Q: The target is a DUF2541 family protein from Sphingomonas, and the site spans several of its strands and loops. The design is a 74-residue minibinder.

Target sequence: MRTPALLMILVPLLASAPAEAQRRVLWDRVGSTEIREGWTRATIWAPGRQRYREVRLCVTRRALRVNSFTINFPLQPQGRWAHEQVVPLNRTISPGQCSRETWIRGGARDIRQVEIRFARFQGGTRPVVRLEAR

Starting binder: SILEAYKYLDKFRKKWGKIRVKFMNKVQNEANGGPDSKAAKKVAETDPEMKKFFNSPEGKEAKKYVDKFFKALQ

Predicted complex (target, then binder):
Amino acid sequence: MRTPALLMILVPLLASAPAEAQRRVLWDRVGSTEIREGWTRATIWAPGRQRYREVRLCVTRRALRVNSFTINFPLQPQGRWAHEQVVPLNRTISPGQCSRETWIRGGARDIRQVEIRFARFQGGTRPVVRLEAR
Amino acid sequence: SILEAYKYLDKFRKKWGKIRVKFMNKVQNEANGGPDSKAAKKVAETDPEMKKFFNSPEGKEAKKYVDKFFKALQ
Repeated sequence: MRTPALLMILVPLLASAPAEAQRRVLWDRVGSTEIREGWTRATIWAPGRQRYREVRLCVTRRALRVNSFTINFPLQPQGRWAHEQVVPLNRTISPGQCSRETWIRGGARDIRQVEIRFARFQGGTRPVVRLEAR
Repeated sequence: SILEAYKYLDKFRKKWGKIRVKFMNKVQNEANGGPDSKAAKKVAETDPEMKKFFNSPEGKEAKKYVDKFFKALQ
């Protein structure tokens, strides 16, 4: 019988990475919505108070042909940035896949909501669309 | 105006962000994919969780911003 050696000394070294760098590697799941029969648009509302640099849409359960999505940002009293960013896509996202990441114009910004416009869903298994951001 | 409407929605979001997400998702399901004042009224009056919230003292304050948001969208 052989007992594996436990090397416990390395645990303190894992705290060296800055939190901002780790967040850019990991995607936050901001929100999701199930697409219902007859819909041509849906909105994913964000709870707020987190700044992001990029977003993507991920789909499960059923493919969805996404025409575009619009990122809506909180208004700033003296802000110079547009309160919306329209992202054309014109692609079908297969279940288990995500769109290419989209950089948020103007750097890291909080997100109010994302409105997604897609081909009319005809029924059957409902797609689930998830907004991811980092 | 849309900009005025979003000002009221941002005030609602600031204090009640997670409740706003729940409410607006329920409104979207009722309105077939978009914001709609009739669907918002129906959800606020008939959904058990939202009815309980909007009848509370804190929820009555939140309702003012919701009503102003939908009025400003018109």

How do the two meet?

A: The structures come from models, and every effect on binding is computed from them rather than measured. Binder helix 1 lies against target D110, I111 and R112, while helix 2 covers target W45 and P47 and extends toward T43 and W39. Each step is compared with the baseline, the best design so far.

Q: The first step is K7L, in binder helix 1. What happens?

A: Predicted affinity is essentially unchanged. Lysine only grazes target L75 and leucine packs against it, but the closer contact brings no clear benefit. The starting design remains the baseline.

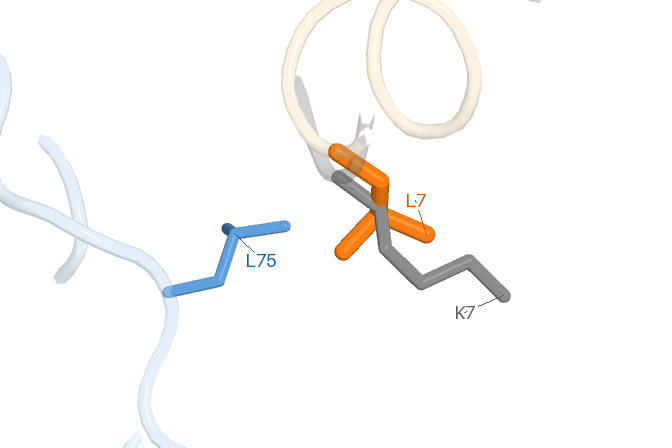
Binder mutation K7L beside target L75, with the old side chain in gray, the new one in orange and the target residue in blue. Here and below, any dashes link polar atoms that lie close in one sampled model; the text goes by what most predictions agree on, which may be fewer bonds.

Q: What about R13Q, in the same helix?

A: Predicted affinity rises, and R13Q enters the baseline. Glutamine gives up arginine's salt bridge to target D110, keeps the hydrogen bond to the I111 backbone and settles against P47 and G48. Binder D10 and V21 gain packing with target P74 and A46 respectively, while binder L3 loosens from target H83. The shorter side chain may fit these loops better.

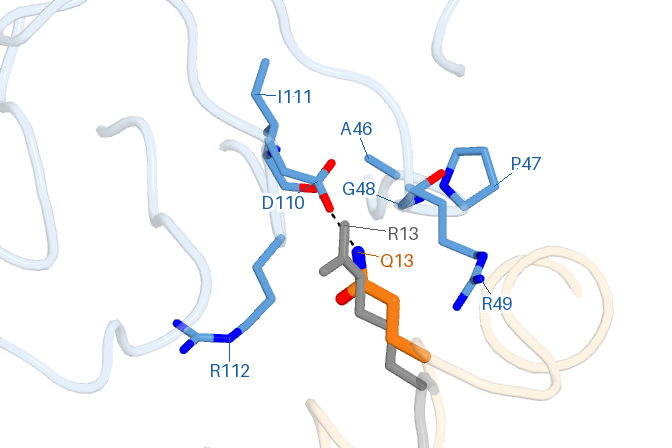
R13Q among target A46, P47, G48, D110 and I111.

Q: In helix 2, what does N25A do?

A: It is predicted to destabilize the complex greatly, so it is dropped. Asparagine brushes target S32, T43 and W45, whereas alanine keeps only a faint contact with W45. Binder N32 also loses its backbone hydrogen bond to target W39. The asparagine may help seat this end of the helix despite its light contacts.

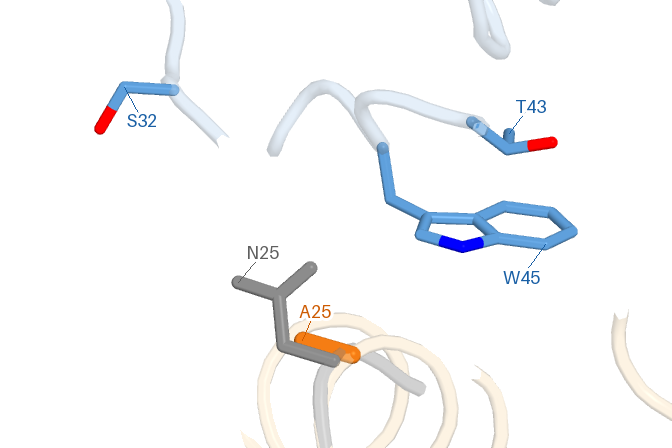
N25A with target S32, T43 and W45.

Q: And N25M?

A: Predicted affinity falls sharply, and N25 stays. The models cannot place this variant reliably, so there are no new contacts to interpret. Since a small and a long nonpolar replacement both fare badly, the position may need a compact polar group.

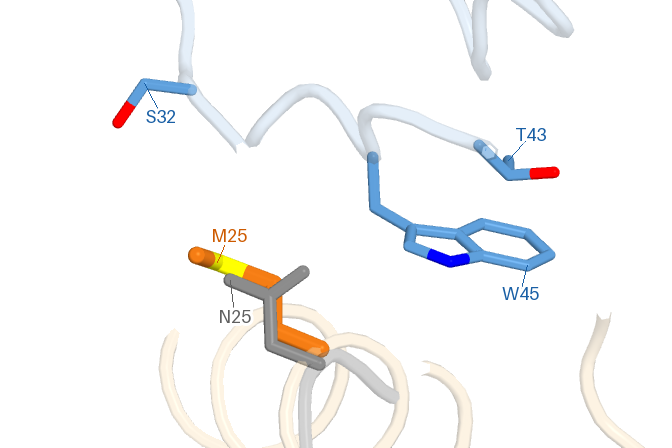
N25M near target S32, T43 and W45.

Q: How does L3P fare, near the start of helix 1?

A: This mutation is predicted to diminish binding and is set aside. Leucine lightly touches target L75 and H83, and proline retains only the touch on L75. That is little contact to lose, so proline's constraint on the backbone may also contribute.

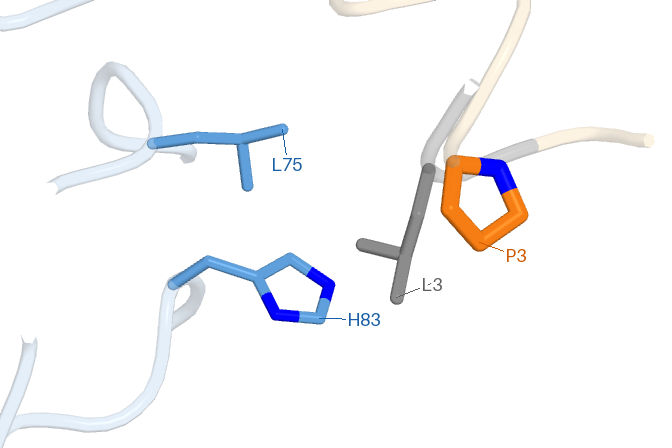
L3P alongside target L75 and H83.

Q: P35I changes the loop after helix 2. What is the effect?

A: It is predicted to boost binding strongly, and the baseline becomes R13Q+P35I. Proline has no consistent contact with the target, while isoleucine rests against target W45. Covering more of that large aromatic ring with a hydrophobic side chain probably outweighs the packing that binder Q28 loses with target A42.

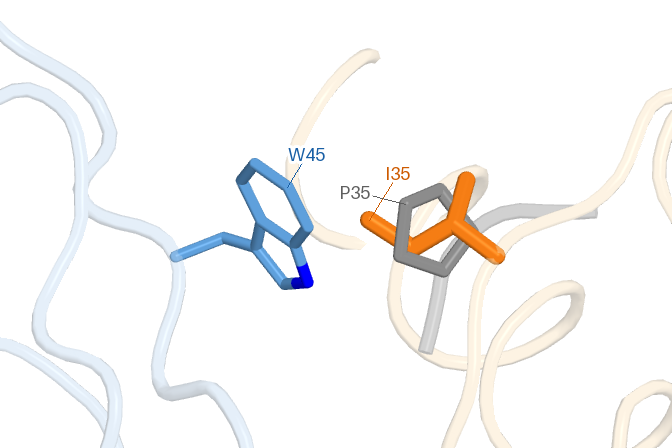
P35I with target W45.

Q: What comes of G33K, in the same loop?

A: Predicted affinity falls, so glycine is retained. It sits just within reach of target W39 and R41, whereas lysine finds no lasting partner. The loop may depend on backbone angles that glycine adopts easily, or a positive charge may be unwelcome near target R41.

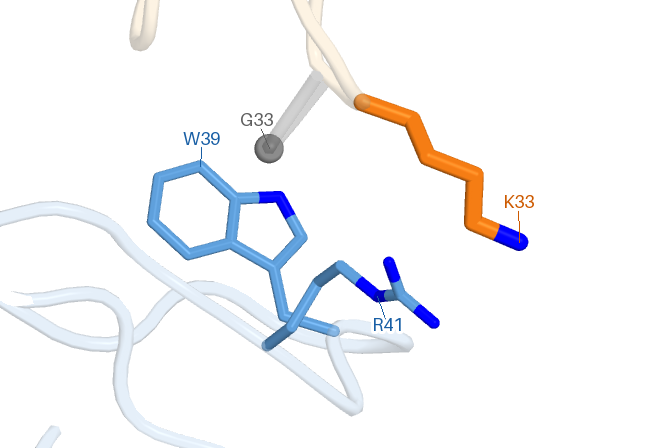
G33K near target W39 and R41.

Q: Back in helix 2, what about Q28R?

A: A large loss of stability is predicted for the complex, and the baseline stands. Glutamine lies against target W39 and T43 and hydrogen bonds to the T43 backbone. Arginine preserves the T43 contacts and adds a hydrogen bond to target T33, but loses the W39 packing. Meanwhile, binder Q13 trades its bond to the target I111 backbone for one to the P47 backbone and comes away from G48. This suggests that the longer side chain shifts the binder.

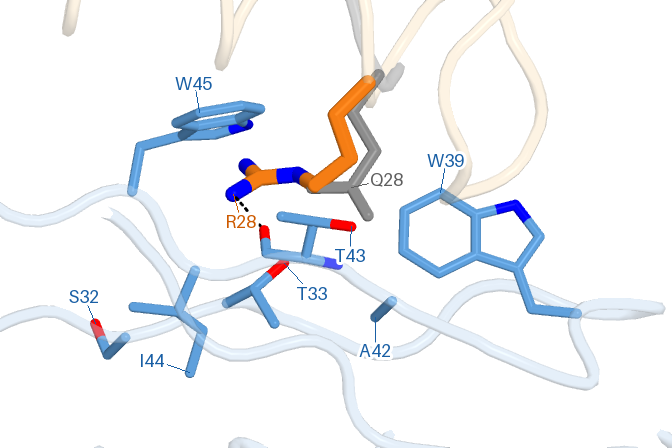
Q28R among target T33, W39, A42, T43 and W45.

Q: What does D10Y do in helix 1?

A: Predicted affinity drops steeply, and the mutation is discarded. Aspartate contacts target P74, hydrogen bonds to the L75 backbone and forms a salt bridge with R112. Tyrosine keeps only the P74 packing, and its bulk apparently cannot make up for the polar interactions.

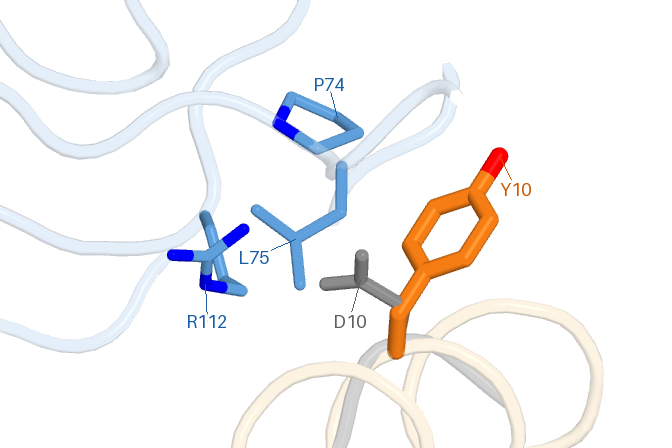
D10Y with target P74, L75 and R112.

Q: How does Q28I compare with the baseline?

A: It is predicted to diminish binding severely, so Q28 remains. No dependable bound arrangement emerges, which leaves the cause uncertain. An isoleucine side chain cannot, however, supply glutamine's hydrogen bond to the target T43 backbone.

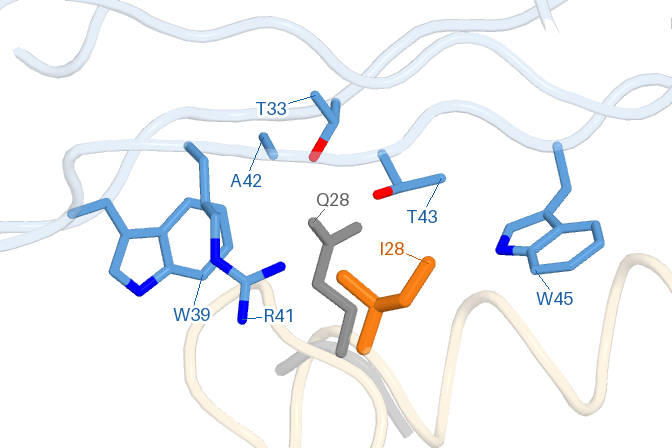
Q28I near target T33, W39, A42 and T43.

Q: What happens with Q13I?

A: Predicted affinity falls a long way, and glutamine is kept. In the current baseline it hydrogen bonds to the backbones of target A46 and I111 while nestling against P47, G48 and R112. Isoleucine holds on to R112 alone. Binder Q28 regains contact with target A42, but losing the polar link between two target loops probably matters more.

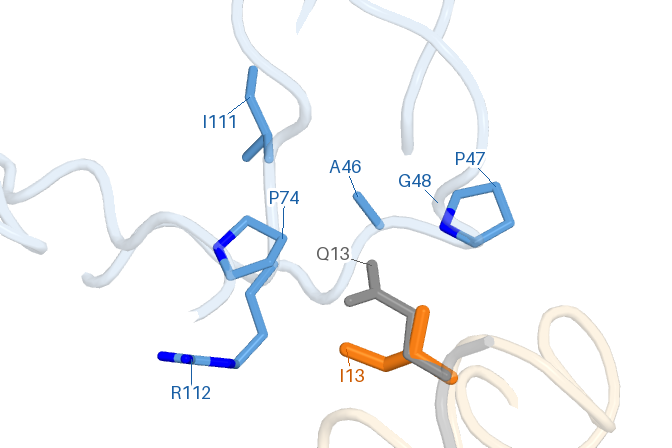
Q13I among target A46, P47, G48, I111 and R112.

Q: And Q13V?

A: Valine is predicted to destabilize the complex too, though less than isoleucine, and is not adopted. It merely skims target P47 and G48, with none of glutamine's hydrogen bonds. Binder Q28 again picks up target A42, while binder R20 loses a bond to the target R112 backbone. Both replacements point to the value of glutamine's amide.

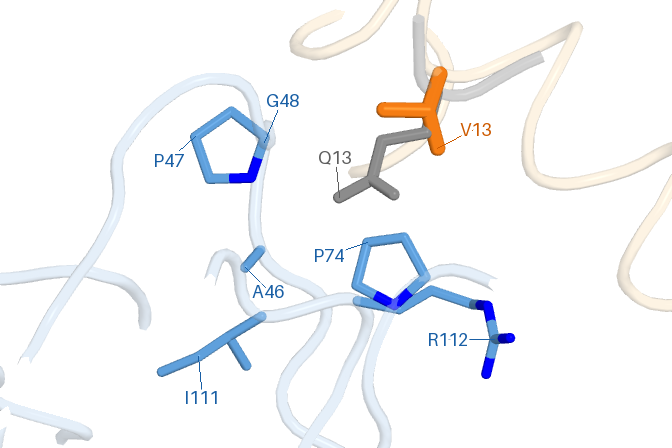
Q13V with target A46, P47, G48, I111 and R112.

Q: K18D reverses a charge in helix 2. What follows?

A: Predicted affinity stays about level, and the baseline is unchanged. Lysine hardly reaches target P47, whereas aspartate forms a salt bridge with target R49, and binder Q28 gains packing with target A42. The new bridge may only just repay the cost of taking its charges out of water.

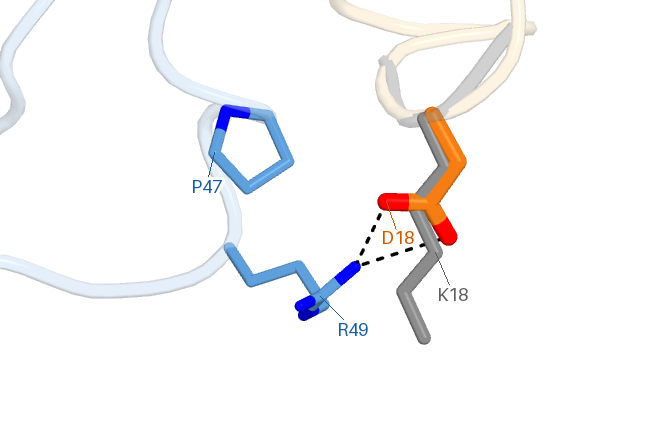
K18D beside target P47 and R49.

Q: What about Y6V, in helix 1?

A: It makes little difference to predicted binding, so tyrosine stays. Both residues lie against target R112. Valine gives up a hydrogen bond to target Q113 and gains packing with L75, which appears to be an even exchange.

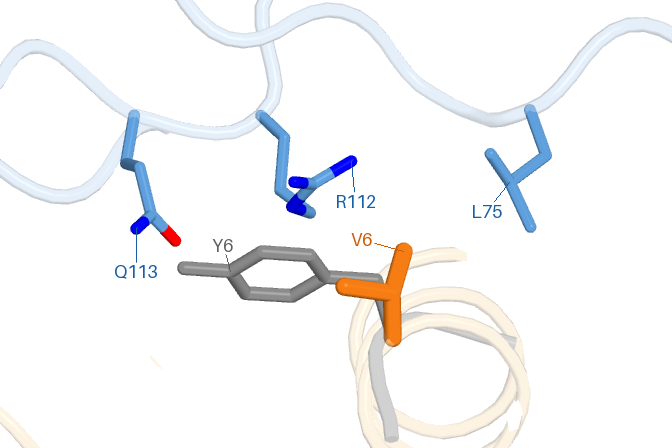
Y6V with target L75, R112 and Q113.

Q: How does R20M fare, in helix 2?

A: It is predicted to stabilize the complex greatly, making R13Q+R20M+P35I the baseline. Arginine hydrogen bonds to the backbones of target A46 and R112, while methionine lies against target W45 instead. A flexible nonpolar chain probably suits the tryptophan ring and avoids the cost of partly burying a charge near target R112.

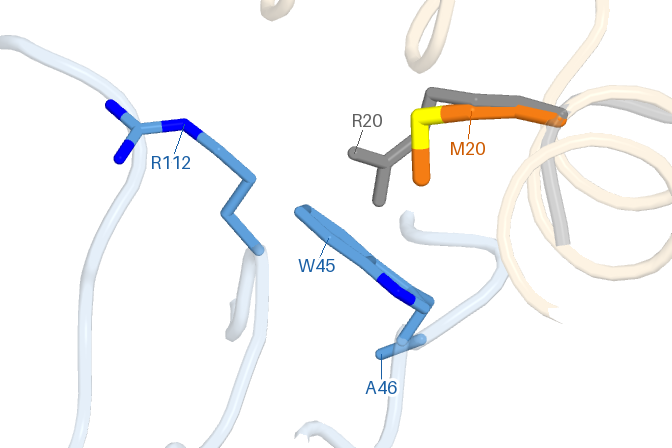
R20M beside target W45, A46 and R112.

Q: What is the effect of D10K?

A: Predicted affinity falls heavily, and the mutation is rejected. Lysine loses the salt bridge to target R112 and the bond to the L75 backbone, and scarcely meets P74. Binder Q13, V21 and Q28 lose packing with target R112, A46 and T43 respectively, although binder N32 gains a hydrogen bond to target W39. Repulsion from R112 may unsettle the wider interface.

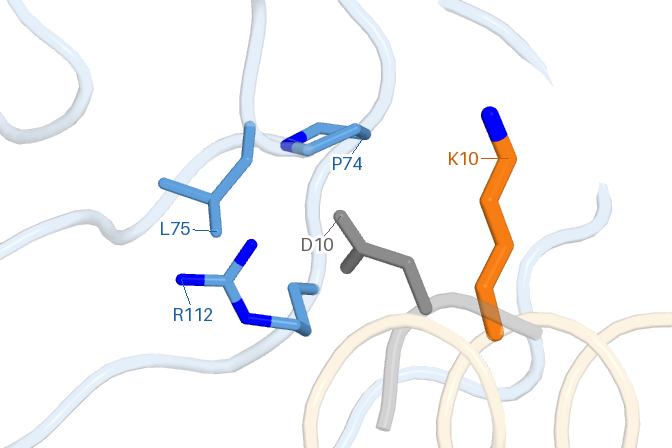
D10K near target P74, L75 and R112.

Q: And D10N?

A: This is predicted to diminish binding, less drastically than lysine, and D10 is retained. Asparagine packs with target P74 and L75 and keeps the L75 backbone bond, but the salt bridge to R112 becomes an ordinary hydrogen bond. With the shape nearly preserved, the result suggests that the negative charge itself matters.

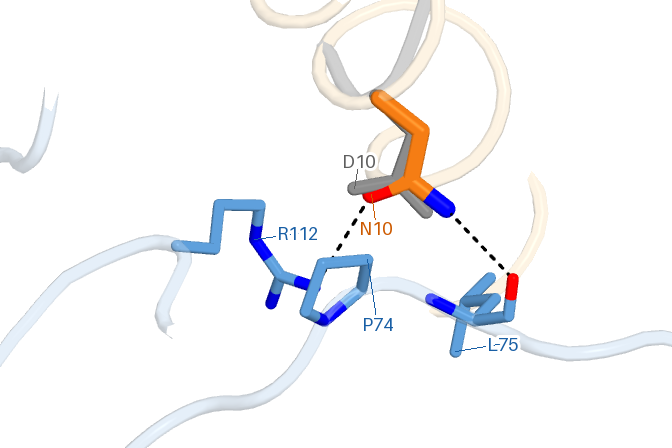
D10N alongside target P74, L75 and R112.

Q: Which design is best overall?

A: R13Q+R20M+P35I is, with predicted affinity far above that of the start and a confidently modelled interface.

Final binder: SILEAYKYLDKFQKKWGKIMVKFMNKVQNEANGGIDSKAAKKVAETDPEMKKFFNSPEGKEAKKYVDKFFKALQ

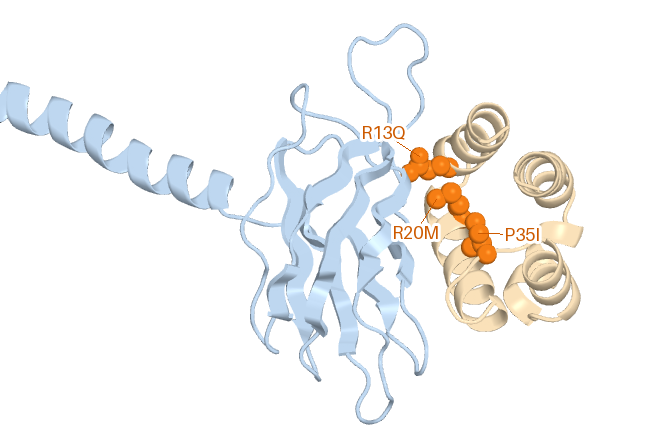
The whole final complex, with the target in pale blue, the binder in pale orange and the side chains of R13Q+R20M+P35I as orange spheres.

Q: What does this target want from a binder?

A: The predictions favor hydrophobic cover for target W45, supplied by binder M20 and I35 together with L9, V21 and M24. Around that patch they favor specific polar side chains on the binder: a negative D10 to pair with target R112, Q13 to link the target A46 and I111 backbones, and Q28 to bond to the target T43 backbone while resting against W39. Binder N25 and G33 are worth keeping despite their light contacts.

They disfavor removing or reversing the charge at binder position 10, branched nonpolar residues at 13 or 28, arginine at 28, nonpolar replacements at 25, lysine at 33 and proline at 3. Binder positions 6, 7 and 18 tolerate the mutations tried, but new contacts there bring no clear predicted gain.